User: The target is a MarR family winged helix-turn-helix transcriptional regulator from Rhodobacterales, possibly just one domain, and the binder is a 64-residue minibinder.

Target: MTEPSALPNMPGHLIRLMQQHATAVFHEAMRREGQEITPVQFAAMVVLAERPGLDQAGLARAIAHDRATIGGVVRRLVEKGAISRVPDLDDRRAFRLELTLEGSDWLAQLQPLVARVQDSILDGLEPGERATLMALMRKLVVRKG

Starting binder: DPIERFERMLSFIIFRNRYSPGGSKEELIRELERAYEYFKKKAGSSEQAREVAEIHLAVVRAVA

Predicted structure:
Amino acid sequence: MTEPSALPNMPGHLIRLMQQHATAVFHEAMRREGQEITPVQFAAMVVLAERPGLDQAGLARAIAHDRATIGGVVRRLVEKGAISRVPDLDDRRAFRLELTLEGSDWLAQLQPLVARVQDSILDGLEPGERATLMALMRKLVVRKG
Amino acid sequence: DPIERFERMLSFIIFRNRYSPGGSKEELIRELERAYEYFKKKAGSSEQAREVAEIHLAVVRAVA
Repeated sequence: MTEPSALPNMPGHLIRLMQQHATAVFHEAMRREGQEITPVQFAAMVVLAERPGLDQAGLARAIAHDRATIGGVVRRLVEKGAISRVPDLDDRRAFRLELTLEGSDWLAQLQPLVARVQDSILDGLEPGERATLMALMRKLVVRKG
Repeated sequence: DPIERFERMLSFIIFRNRYSPGGSKEELIRELERAYEYFKKKAGSSEQAREVAEIHLAVVRAVA
């Protein structure tokens, strides 16, 4: 009976292990470079650099994360001076999120570090295997989105 | 490389401003000038950084 080991073969479990691995690689790389940032905080900064004017709900949707987590991410990034809240000219109850000058500089510093992290996450796969894995993951994610 | 970092920083600012509601050419020019002063304060002045800033400002000024 392989039931105690059946969990390692479940796709959901393997995906969770992959996420933990990616997060660990990211944190170790940032620690080595003295950077205090999480993967979700980084993703938020990238999204805001590419899609200016998102509100918090829009940011949560853009990075596919729950609203509670994104609320904390926004607060932390504002505290660090990396982003700011700007009033929405068309809706007095709303605000937009923007990178500050410091945030833009910080993102510029982080991008090459994170690019190396992405390469490291798939260490151990041959180039063809990497291409196949990326294609399959995109296929699954795009079909549902 | 500080110059590559500065160039990426300017690119983020330009992209954000041109696609933001209410973005203006005059405000973008001021933002680029502030970014150059910020970078000089943080990394020191250099001829390369000045040239990068001037090129980006020239491109923005030329756009209708």

Which site are we looking at?

Model: It comprises the target's helical residues Ala49 and Glu50, loop residue Pro52, and a helical stretch from Leu101 to Pro112. All structures and binding outcomes here come from computer prediction, with nothing measured in an assay. The starting binder has no reliable placement on the target. Each mutant is made from, and compared with, the template, meaning the best design so far.

User: What do Ile13Tyr and Ser20Asp together do to binding?

Model: Predicted binding becomes weaker. These substitutions put an aromatic ring in the binder's first helix and a negative charge in the following loop. Neither version docks convincingly, so contacts offer no explanation. The template stays.

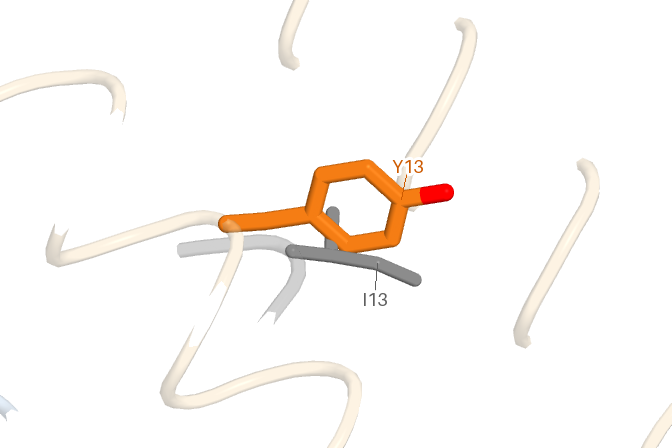
Ile13Tyr, with the old binder overlaid on the new pose and no target residue close enough to draw; close-ups show old side chains gray, new ones orange and target residues blue. Dashes in these pictures mark polar contacts in a single prediction; only those that persist from model to model count as bonds in the text.

User: Is binding diminished with Ser20Asp alone?

Model: Yes, the prediction is diminished, again without a trustworthy pose to show why. This loop substitution is unfavorable by itself and is dropped, while the separate effect of Ile13Tyr remains unknown.

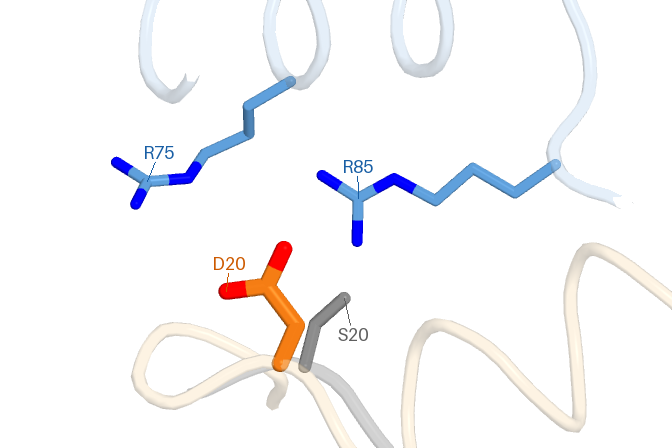
Ser20Asp, with the old binder overlaid on the new pose, near target Arg75 and Arg85.

User: Does Met9Val hurt or help?

Model: It helps greatly in the model. The binder now takes a definite position, with Val9 in its first helix resting against target Ser104 and Asp105. A compact side chain may let the helices approach more closely than long, flexible methionine does. This mutant becomes the template.

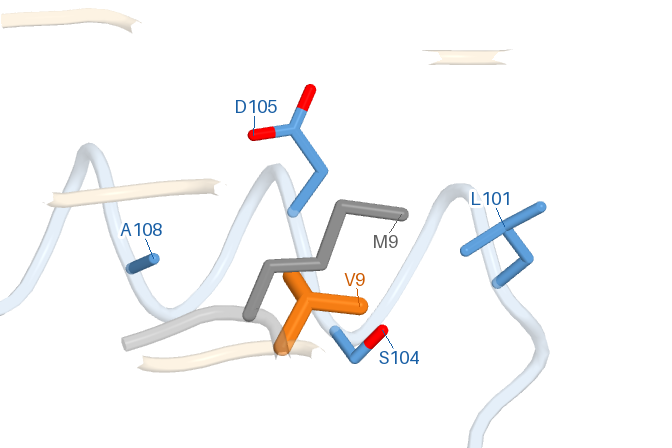
Met9Val beside target Leu101, Ser104, Asp105 and Ala108.

User: Is binding preserved, improved or reduced following Tyr38His?

Model: Sharply reduced, by prediction. Tyr38, in the binder's second helix, lies against target Leu101, Glu102 and Asp105 and hydrogen-bonds to Asp105. With histidine the pose becomes uncertain, perhaps because the smaller ring cannot supply the same reach and surface. Tyr38 stays.

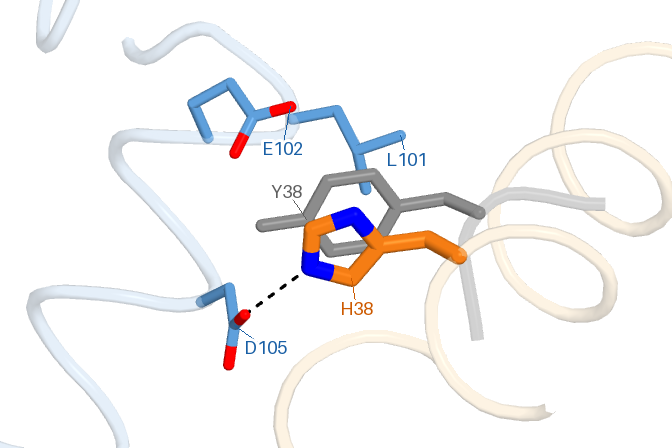
Tyr38His with target Leu101, Glu102 and Asp105.

User: Stronger or weaker for Tyr19Asn?

Model: Stronger, as computed. At this position, at the end of the first helix, neither residue touches the target consistently, so contacts do not account for the gain. Asn19 joins the template.

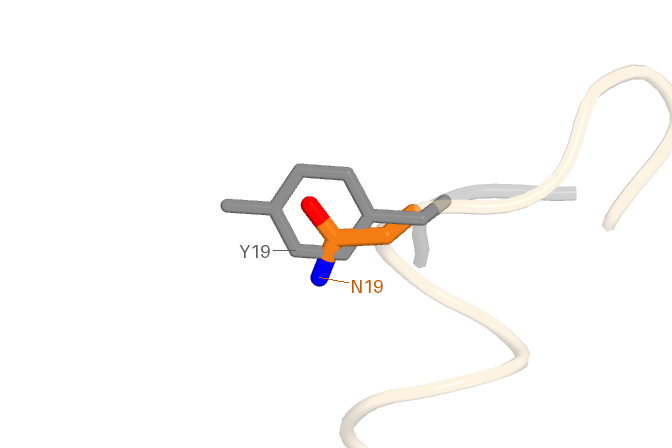
Tyr19Asn, with no target residue near enough to draw.

User: What consequence do Arg5Ile and Arg16Asn have together?

Model: Modelled binding becomes much weaker. In the template's first helix, Arg5 forms a salt bridge with target Asp105 and leans on Ala108 and Gln109. Arg16 pairs with target Glu98, touches Pro52 and hydrogen-bonds to the Leu99 backbone. The mutant lacks both positive charges and has no dependable pose. Neither substitution can be singled out, and both are discarded.

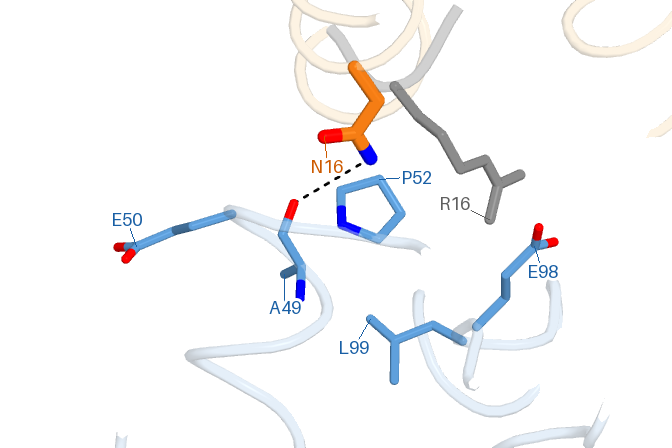
Arg16Asn with target Ala49, Glu50, Pro52, Glu98 and Leu99.

User: Is binding diminished in the Phe15Ile mutant?

Model: No, it is predicted to be enhanced. Phe15, in the first helix, touches target Glu50 and Pro52, whereas Ile15 keeps only Glu50. Binder Phe12 now reaches Gln111, and binder Arg16 and Asn19 hydrogen-bond to the backbones of Ala49 and Glu50, respectively. Arg16 gives up Glu98 and Leu99, and Val9 leaves Asp105. The smaller side chain plausibly lets the helix settle differently. Ile15 is carried forward.

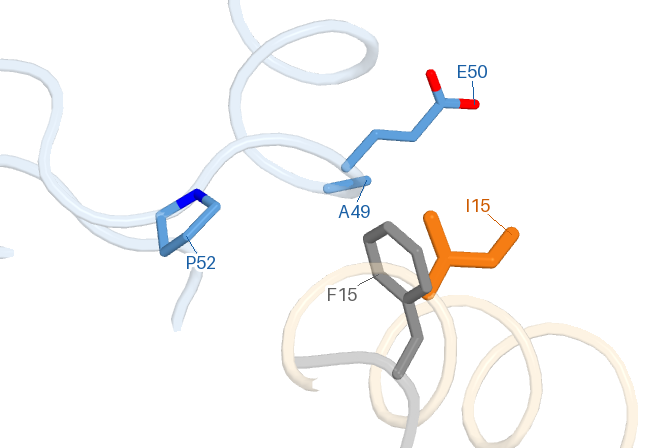
Phe15Ile beside target Ala49, Glu50 and Pro52.

User: Does Val9Phe hurt or help?

Model: It hurts badly in the prediction. Val9 touches target Ser104, and the ring adds Leu101 and Asp105. However, binder Phe12 loses Ser104 and Gln111, and the hydrogen bonds around binder Arg5 and Arg8 rearrange. Taken with methionine's result, this suggests that bulk here disturbs the neighbors' fit. Val9 remains.

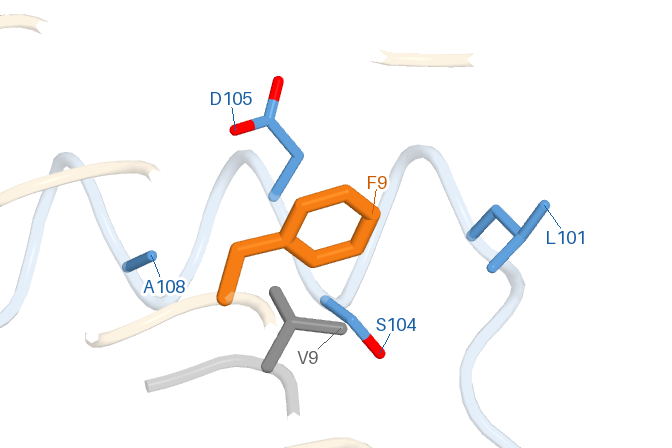
Val9Phe with target Leu101, Ser104, Asp105 and Ala108.

User: Does Tyr38Ile preserve, improve or reduce binding?

Model: It greatly reduces computed binding, leaving no clear docking position. Isoleucine is hydrophobic but shorter than tyrosine, and cannot hydrogen-bond to target Asp105. The template is unchanged.

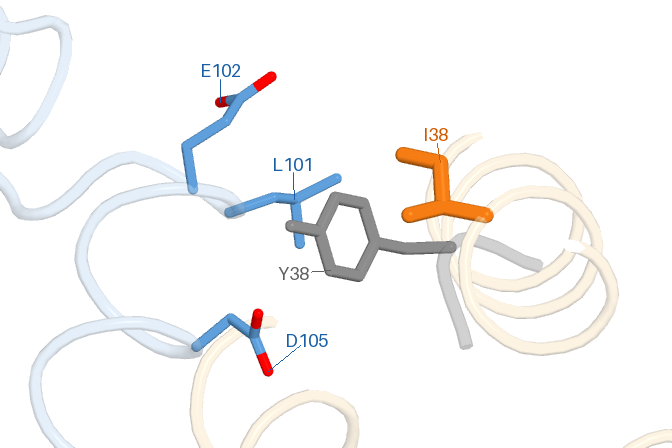
Tyr38Ile near target Leu101, Glu102 and Asp105.

User: Is the Tyr38Val mutant stronger or weaker?

Model: Much weaker, the model says, and again without a settled pose. Valine, smaller still, presumably replaces neither the ring's cover of target Leu101 and Glu102 nor the bond to Asp105. Tyrosine is retained.

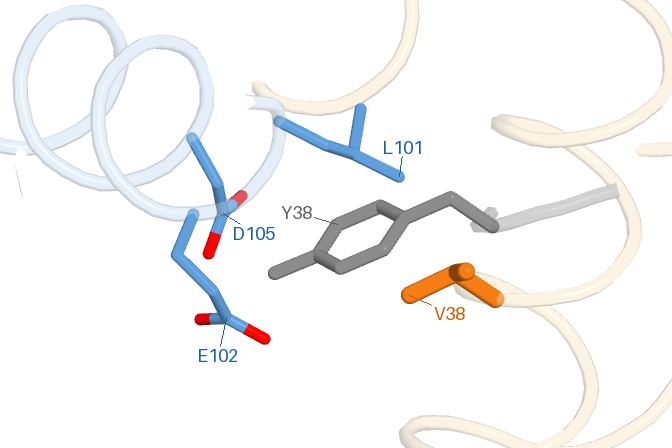
Tyr38Val facing target Leu101, Glu102 and Asp105.

User: What effect does Arg5His have?

Model: Expected binding becomes far weaker. His5 still touches target Ala108 and Gln109, but the salt bridge to Asp105 becomes a hydrogen bond. Histidine is shorter and mostly neutral, so the charge pairing appears important. Arg5 stays.

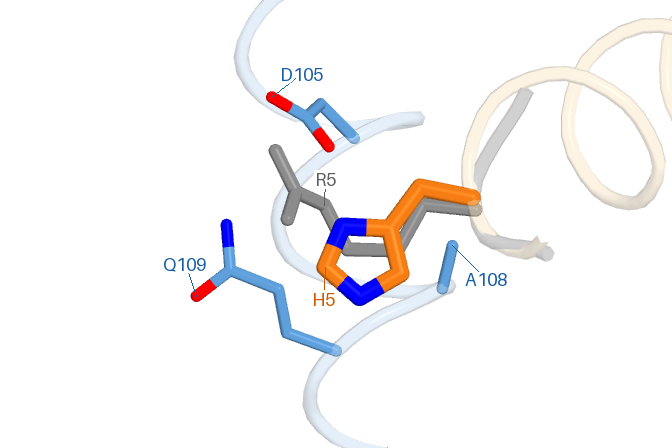
Arg5His with target Asp105, Ala108 and Gln109.

User: Does Ala35Lys diminish binding?

Model: Yes, severely, by prediction. Ala35, in the second helix, only grazes target Leu101, while lysine presses against it. Binder Arg8 trades its hydrogen bond to Gln111 for one to the Ala108 backbone and meets Pro112. Binder Phe12 exchanges Ser104 for Glu50, which Ile15 loses. A long, charged side chain beside leucine may push the binder out of position, and the template keeps alanine.

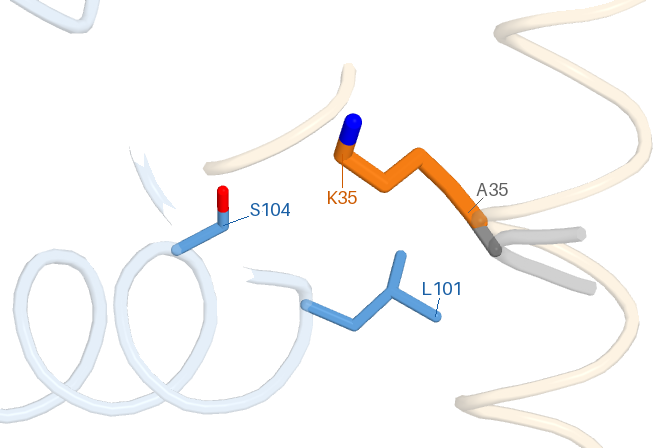
Ala35Lys beside target Leu101 and Ser104.

User: Does Asn19Ser hurt or help?

Model: It hurts predicted binding a great deal. In the current template, Asn19 hydrogen-bonds to the target's Glu50 backbone and touches Pro52. Ser19 keeps only Pro52, while binder Arg16 loses its bond to Ala49 and binder Ser20 leaves Pro52. Serine is probably too short to make the bond, and the earlier tyrosine may be too large. Asn19 is kept.

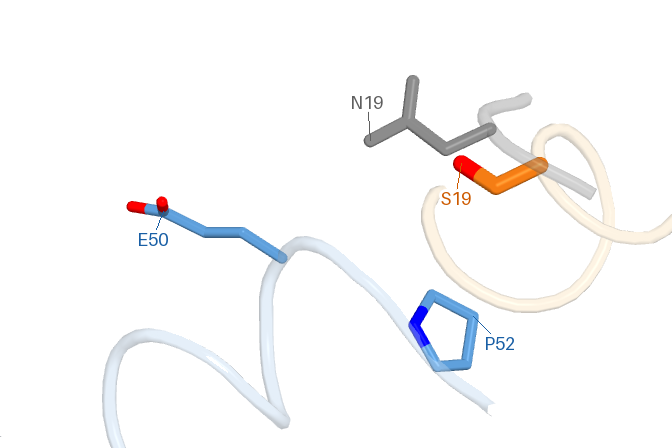
Asn19Ser with target Glu50 and Pro52.

User: Is binding preserved, improved or reduced following Phe12Ala with Tyr38Met?

Model: Heavily reduced in the model, with no credible pose. Phe12, midway along the first helix, nestles among target Ala49, Ser104, Leu107 and Gln111, a space alanine can hardly fill. Methionine lacks Tyr38's ring and its hydroxyl for Asp105. Since other Tyr38 substitutions are damaging alone, the share due to Phe12Ala is unknown. Neither is adopted.

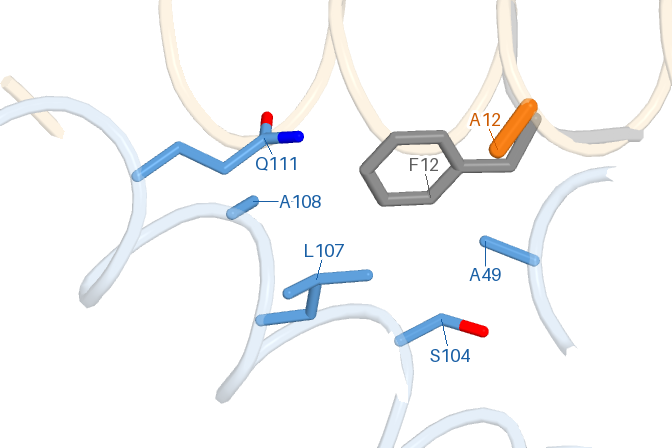
Phe12Ala, overlaid on the earlier design's pose, among target Ala49, Ser104, Leu107, Ala108 and Gln111.

User: Stronger or weaker for Pro2Leu with Arg16Gly?

Model: Stronger, as predicted. Position 2, at the start of the first helix, has no lasting target contact before or after. Arg16 bonds to the target's Ala49 backbone and touches Pro52, whereas Gly16 merely brushes Ala49, Glu50 and Pro52. Binder Arg8 gains Pro112, and binder Asn19 and Ser20 lose it nowhere else but at Pro52, which both stop touching. These contacts do not readily explain the gain, and neither substitution can take sole credit. Both enter the template.

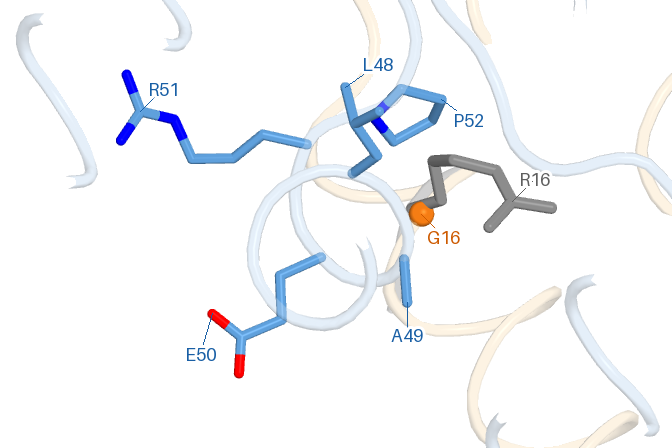
Arg16Gly beside target Leu48, Ala49, Glu50, Arg51 and Pro52.

User: What does Arg5Tyr do to binding?

Model: Computed binding becomes much weaker, and the placement turns unreliable. Arg5 pairs with target Asp105 and lies along Ala108 and Gln109. Neutral tyrosine cannot form that salt bridge, which fits the inference from histidine. The substitution is dropped.

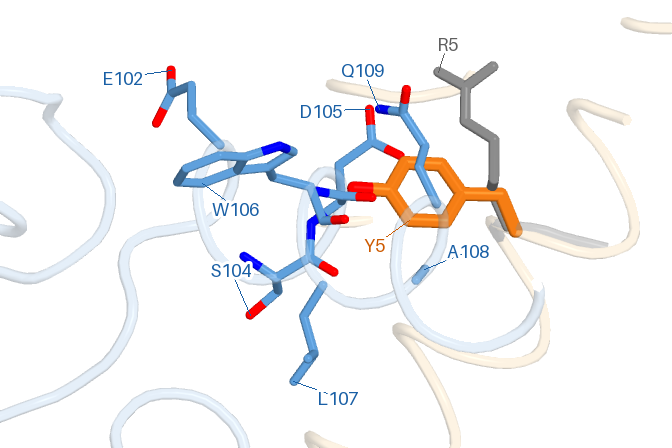
Arg5Tyr, overlaid on the earlier design's pose, near target Asp105, Ala108 and Gln109.

User: Which design is best overall?

Model: The one carrying Pro2Leu, Met9Val, Phe15Ile, Arg16Gly and Tyr19Asn. It is predicted to bind far better than the starting binder, with a confidently modelled interface.

Final binder: DLIERFERVLSFIIIGNRNSPGGSKEELIRELERAYEYFKKKAGSSEQAREVAEIHLAVVRAVA

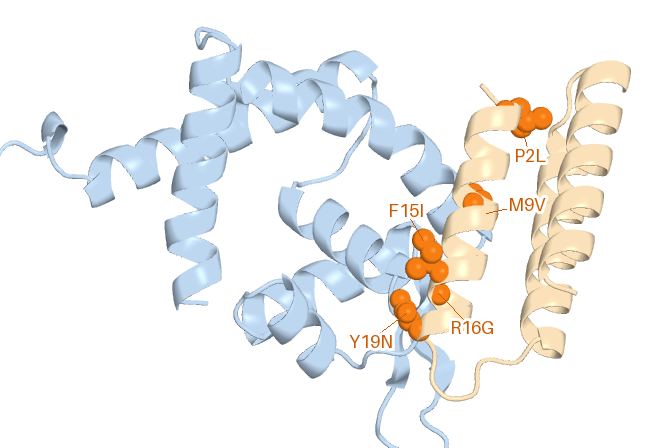
The whole final complex, with the target pale blue, the binder pale orange and side chains that differ from the start as orange spheres.

User: What does this target want from a binder?

Model: The predictions favor surrounding target Asp105 with a positive arginine at binder position 5, a hydrogen-bonding tyrosine at 38 and the ring of Phe39. Along the first helix, they favor compact Val9 against target Ser104, Ile15 against Glu50, and Asn19 bonding to the Glu50 backbone. Binder Phe12 lies among target Ala49, Ser104, Leu107, Ala108 and Gln111, and binder Arg8 covers Ala108 and Pro112, though Phe12, Arg8 and Phe39 are never varied alone. Arginine at 16 appears dispensable, at least alongside Leu2.

The predictions disfavor losing the charge at 5, putting smaller side chains at 38 or serine at 19, and placing bulky residues at 9 or lysine at 35. At those last two positions, extra contact with the target comes with weaker predicted binding, so a substitution is best judged by how the whole interface fits.